Designing a nanobody against a polymerase beta nucleotidyltransferase domain

This site asks a binder to cover leucine, methionine, cysteine and proline side chains while also satisfying the serines, exposed backbone and charges of both signs around them. The target is a polymerase beta nucleotidyltransferase domain-containing protein from Pseudomonadota, and the binder is a 112-residue nanobody. All structures and binding effects here come from prediction, not laboratory measurement.

Target: MNPDVSAAHKLIRCSLPPEAAKLWLFGSRARGDARRWSDIDIAVEPLRRLPPGLLAELREMLAESSLLLDVDLVDLSAASPALRNVIKEEGIAWND

Starting nanobody: EVQLVESGGGLVQAGGSLRLSCVASGITIRNDAMAWYRQPPGNERDWVATILGDETFYADSVKGRFTVSRDNAKNTLYLQMNSLEPEDTATYYCWDEDAEIWGQGTLVTVSS

In silico complex, binder last:
């Protein structure tokens, strides 16, 4: 596993424990056509109402970290129907 | 038996300081991804701070006032809380992401 992918998961889970949200990997890394420098695309499926601004803080934390790869966090509860379908079709559960 | 035990909470006046401890037993926390959370009265648990390796991260509401650190020899996670405000009143919990366990919490009350 790419060490940035593993570190991103840990950082996200520190702010979004399993009881708060399900996580889905999507995009090129879910399709299996990711390159070494490909973004990490993560969909967040809240299991309860999340504090306002939490995802913005999490995005800033990921941007400030030593990660080399960009992390894209999408809130499934607010996603367009098209994006929800993409994640439904190709998303991989990332719920460790 | 695996557990995390928080301590160091109490009553403090606004502007004051406290240091919380989270002592782990049954696991070694060296290099675990760990976090502090707080639960204000009648509210959900809110993320406060994260430590992963040598990196630390803070919620906007506590940046510059709180510092998370870890002492591997004592198997203990710390939260140094300075310039405390009444809004910091909460039960504080530690969370170990790698082990997926919560502590039982320690109450911090900040009076105006």
């Amino acid at each position: 596993m790419n060490p940035d992918v593993s570190a991103a998961h840990k950082l996200i889970r520190c702010s979004l424990p399993p009881e708060a949200a399900k996580l889905w990997l999507f995009g090129s890394r879910a399709r299996g056509d990711a390159r070494r420098w490909s973004d990490i695309d993560i969909a967040v499926e809240p299991l309860r109402r999340l504090p306002p601004g939490l995802l913005a803080e999490l995005r800033e934390m990921l941007a400030e970290s030593s990660l080399l790869l960009d992390v894209d966090l999408v809130d499934l509860s607010a996603a367009s129907p098209a994006l929800r379908n993409v994640i439904k079709e190709e998303g991989i559960a990332w719920n460790d | 038996e695996v557990q995390l035990v928080e301590s160091g909470g109490g009553l403090v006046q606004a502007g004051g300081s406290l240091r919380l401890s989270c002592v782990a037993s049954g696991i070694t926390i060296r290099n675990d991804a760990m976090a502090w959370y707080r639960q204000p009265p009648g509210n959900e648990r809110d993320w406060v701070a994260t430590i992963l390796g040598d990196e630390t991260f803070y919620a906007d509401s506590v940046k510059g006032r709180f510092t998370v650190s870890r002492d591997n020899a004592k198997n203990t996670l710390y939260l140094q809380m300075n310039s405390l405000e009444p809004e910091d009143t909460a039960t504080y919990y530690c969370w170990d992401e790698d082990a997926e366990i919560w502590g039982q919490g320690t109450l911090v009350t900040v009076s105006s």

Numbering is sequential along each chain. The nanobody's framework residues Y37 and W47 sit around target C14, S15, P17 and M61. CDR2 reaches target L11, S65 and S66, and CDR3 lies along target K10 to P18. Each variant is made from the running best and compared with it, beginning with the starting design. Substitutions are always in the nanobody.

1. A33->S + E55->W is predicted to impair binding severely. A33 in CDR1 rests against target K10, while E55 in CDR2 hydrogen bonds to target S66, including its backbone. The variant has no reliable pose. Tryptophan cannot accept hydrogen bonds as a carboxylate does, but either substitution could be responsible.

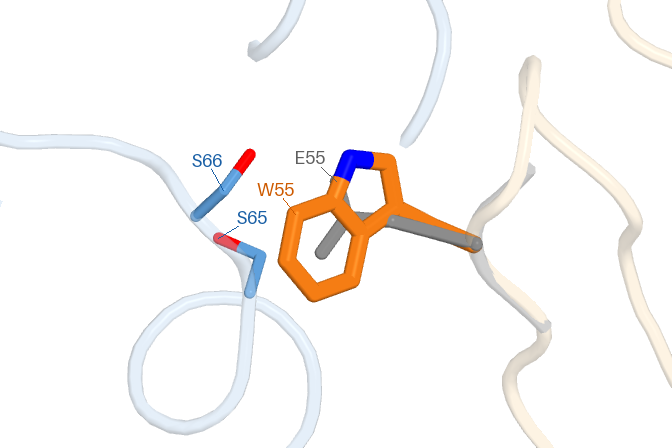
E55->W near target S65 and S66, overlaid on the earlier pose, with the old side chain gray, the new one orange and target residues blue. In every panel, a dashed line is a polar contact in that particular model; the text goes by what most predictions agree on, which may be fewer bonds.

2. E55->L alone is also predicted to impair binding severely, again leaving no trustworthy pose. Leucine is about the size of glutamate but has no polar tip, which suggests that filling the space beside target S65 and S66 is not enough.

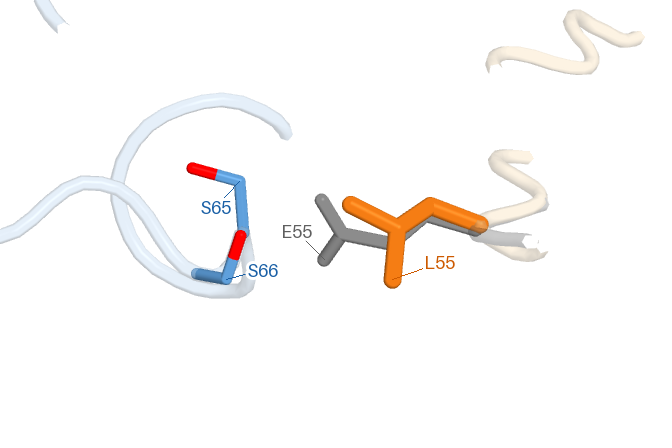
E55->L beside target S65 and S66, overlaid on the earlier pose.

3. A59->R + E97->H is predicted to improve binding. In CDR2, A59 only grazes target E57, whereas arginine forms a salt bridge with it and lies against target L54. In CDR3, H97 keeps the glutamate's contacts with target K10, R13 and C14. The new bridge is a plausible cause, though its effect is not isolated. Both substitutions enter the running best.

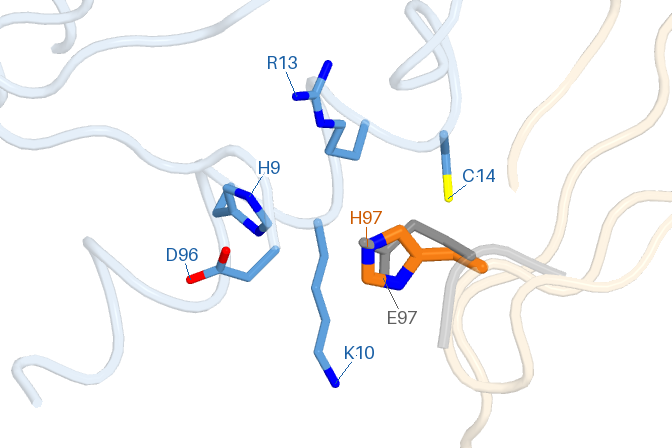
E97->H with target K10, R13 and C14.

4. With E55->H, the model predicts greatly impaired binding. Histidine loses the glutamate's hydrogen bonds to target S66 and hardly reaches that residue. Polarity alone seems insufficient, probably because the ring cannot reproduce the carboxylate's geometry.

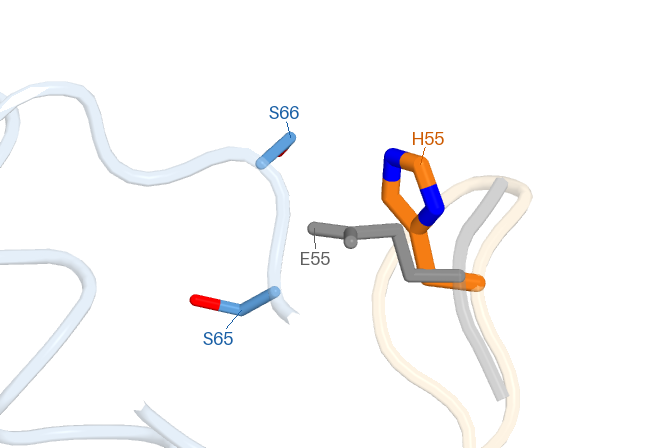
E55->H next to target S65 and S66.

5. L52->H + E55->R is predicted to impair binding greatly. L52 in CDR2 normally leans on target K10 and L11, and arginine replaces the acceptors at 55 with donors. No dependable pose emerges. Since changing E55 alone is already costly, this says little about H52.

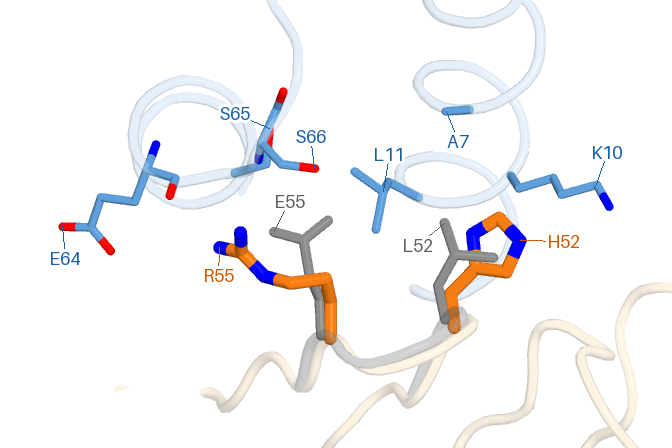
L52->H + E55->R near target K10, L11, S65 and S66, overlaid on the earlier pose.

6. For F57->Y + R59->Q, predicted binding is heavily impaired. Tyrosine in CDR2 keeps the phenylalanine's contacts with target L11 and M61 but loses target S65. Neutral glutamine gives up the salt bridge to target E57 and the contact with target L54. Both losses may contribute.

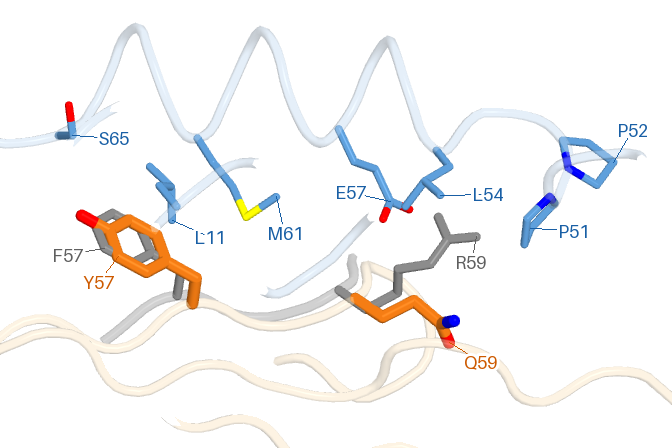
F57->Y + R59->Q with target L11, L54, E57, M61 and S65.

7. D54->S + R59->A is predicted to impair binding. Neither aspartate nor serine at CDR2 position 54 holds a steady target contact, while alanine at 59 drops the salt bridge to target E57. That makes the arginine the likelier explanation, although D54 could affect loop shape.

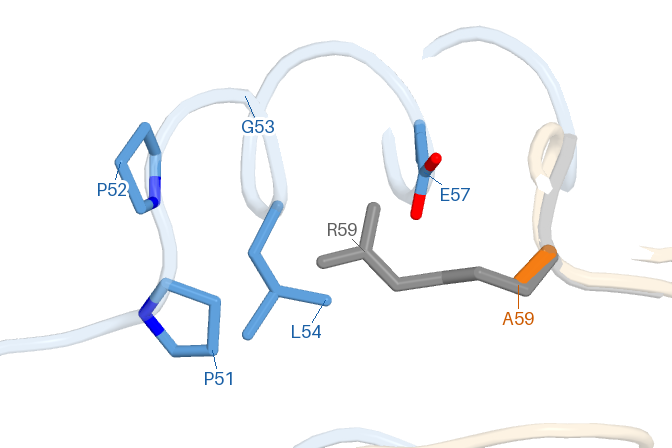
R59->A beside target L54 and E57.

8. R59->N + D98->F is predicted to impair binding sharply, and the model cannot place the nanobody with confidence. Two salt-bridge partners are removed together: R59 for target E57, and D98 in CDR3 for target K10. Their separate costs are unknown.

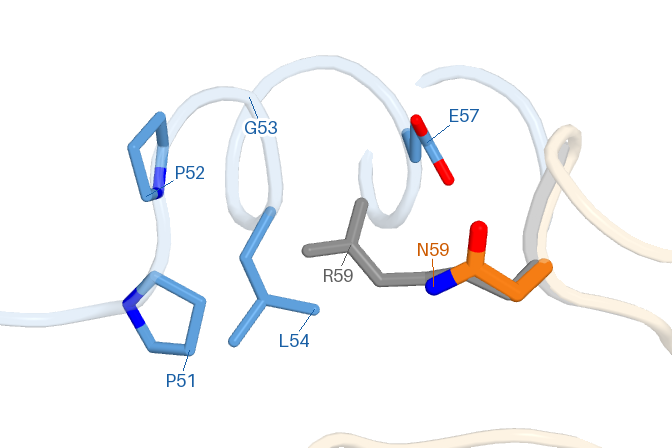
R59->N near target L54 and E57, overlaid on the earlier pose.

9. The pair R59->A + E100->G is predicted to impair binding. Glycine in CDR3 gives up only a faint contact with target D96, while alanine again loses the bridge to target E57. A new salt bridge from nanobody K63 to target E60 does not make up the difference. The shared result with variant 7 points toward R59.

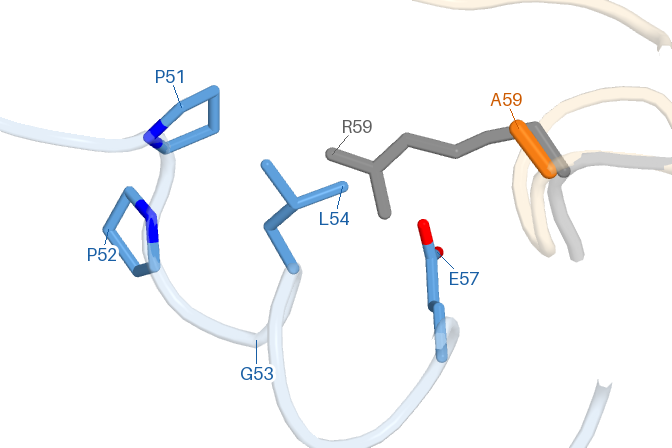
R59->A with target P52, L54 and E57.

10. A33->H + E55->G is predicted to impair binding badly. The pose shifts, and H33 trades alanine's contact with target K10 for target C14, S15, E57 and M61. Glycine leaves target S66 unattended, and nanobody F57 comes off target L11. New contacts at one position can hide a poorer fit overall.

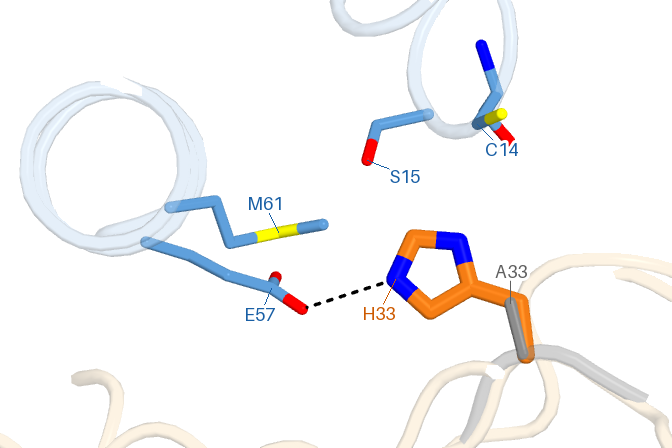
A33->H with target C14, S15, E57 and M61, the old binder overlaid on the new pose.

11. E55->Y + F57->P gives no credible pose and is predicted to impair binding severely. It removes both the carboxylate facing target S66 and the ring covering target L11 and M61. Proline may also distort the CDR2 strand.

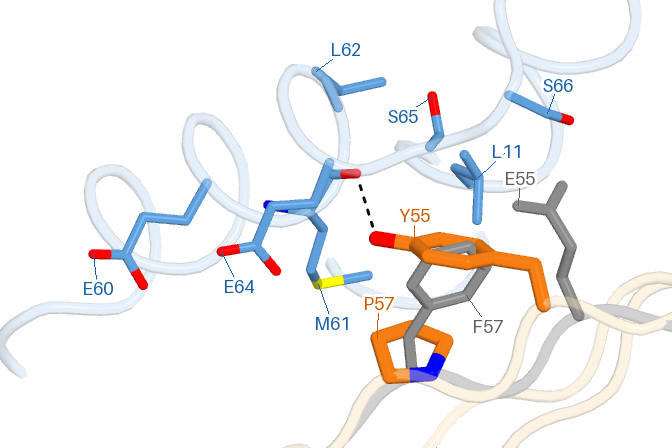
E55->Y + F57->P with target L11, M61, S65 and S66.

12. H97->V is predicted to improve binding. Valine lets go of target K10 but stays against target R13 and C14. Nearby, nanobody W95 gains a hydrogen bond to the backbone of target R13, and Y37 gains one to that of target S15. A compact nonpolar side chain may let these neighbors seat better. V97 joins the running best.

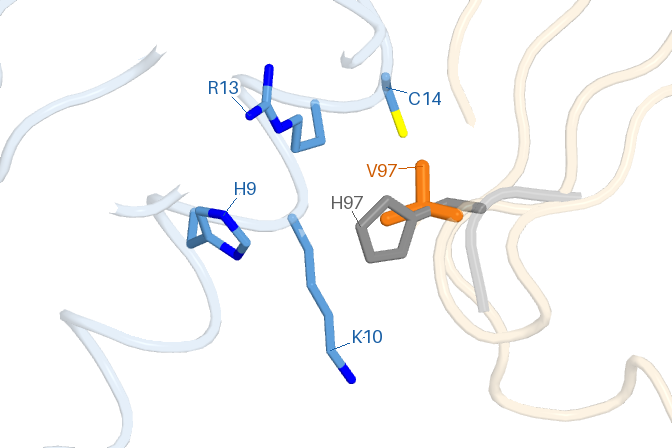
H97->V beside target K10, R13 and C14.

13. With F57->H + E100->K, binding is predicted to improve. Histidine retains target M61 and S65 but loses target L11, so its contacts offer no obvious gain. Lysine replaces an acid lying close to target D96 and now touches that residue. Relief of charge repulsion is a reasonable inference, but neither substitution is tested alone. Both are carried forward.

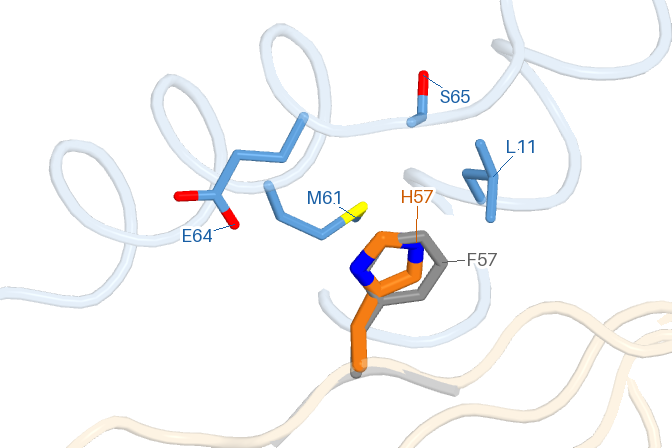
F57->H with target L11, M61, E64 and S65.

14. T50->S + D98->F is predicted to impair binding. Serine in CDR2 still touches target C14, as threonine does. Phenylalanine loses the salt bridge to target K10 and finds no stable replacement. That is the more visible loss, though the missing threonine methyl could also matter.

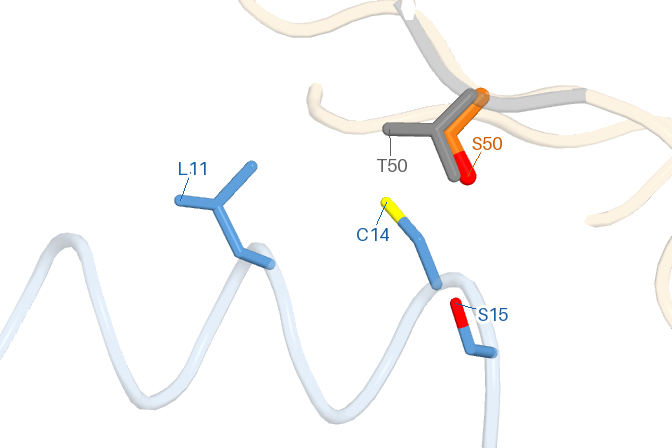
T50->S near target L11, C14 and S15.

15. The model predicts that E55->H + R59->K impairs binding. This time histidine keeps a hydrogen bond to target S66, but not the one to its backbone. Lysine scarcely reaches target E57, losing the arginine's salt bridge, its contact with target L54 and the hydrogen bond it now makes to the backbone of target P52. Positive charge alone does not appear to reproduce those contacts.

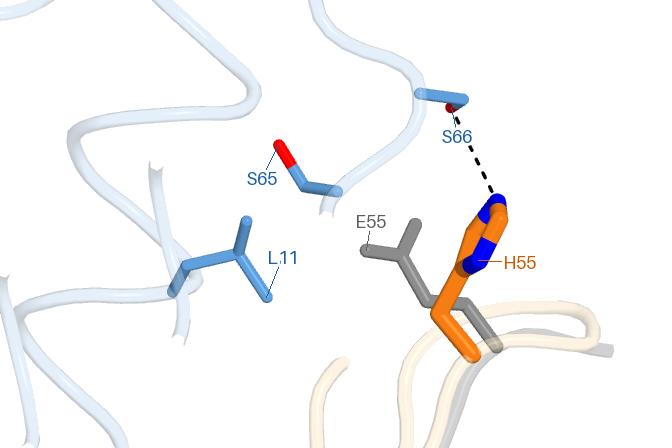
E55->H with target L11, S65 and S66.

16. R59->W + D98->G is predicted to impair binding. Tryptophan covers target G53, L54 and E57 but makes neither the salt bridge nor the hydrogen bond to target P52. Glycine abandons target K10. The aromatic contact apparently cannot repay the combined polar losses.

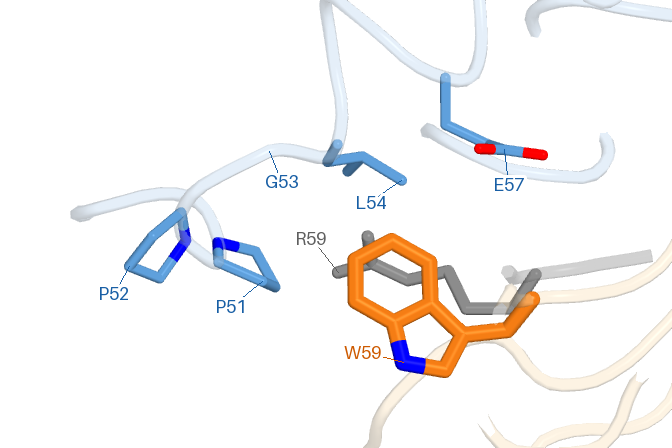
R59->W against target P52, G53, L54 and E57.

17. L52->I + E55->Y is predicted to impair binding greatly. Isoleucine keeps target L11 and adds target C14. Tyrosine leaves target S65 and S66 to hydrogen bond with the backbone of target M61, and nanobody H57 also loses target S65. Given the other results at 55, the missing glutamate is the likelier cause.

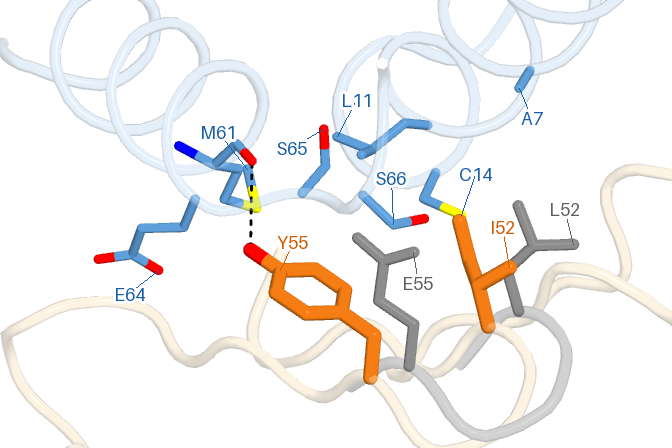
L52->I + E55->Y among target L11, C14, M61, S65 and S66.

The overall best is variant 13, which differs from the start by F57->H + A59->R + E97->V + E100->K. It is predicted to improve binding greatly over the starting design, and its modelled interface is confident.

Final nanobody: EVQLVESGGGLVQAGGSLRLSCVASGITIRNDAMAWYRQPPGNERDWVATILGDETHYRDSVKGRFTVSRDNAKNTLYLQMNSLEPEDTATYYCWDVDAKIWGQGTLVTVSS

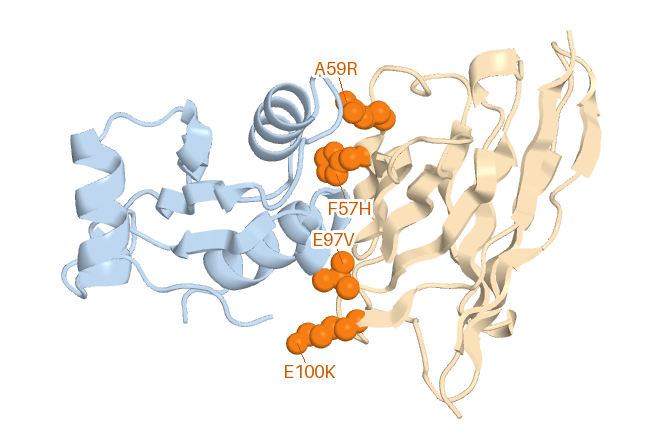
The final complex, with the target pale blue, the binder pale orange and side chains that differ from the start as orange spheres.

The predictions most clearly favor glutamate at nanobody position 55, hydrogen bonded to target S66 and its backbone. Every variant replacing it fares worse, including two single substitutions. They also favor arginine at 59, which combines a salt bridge to target E57 with contacts at target P52 and L54, and aspartate at 98 opposite target K10. The evidence for these two comes only from paired substitutions.

At 97, valine is preferred to histidine against target R13 and C14. H57 beside target M61 and K100 beside target D96 are favored as a pair. Nanobody Y37, W47, W95 and W102 supply aromatic contacts around target C14 to E19 and L54, but are never varied, so their importance is inferred from the structure alone.

The changes to avoid, by these predictions, are those that remove the carboxylate at 55 or trade the salt bridges at 59 and 98 for bulk or for side chains too short to reach.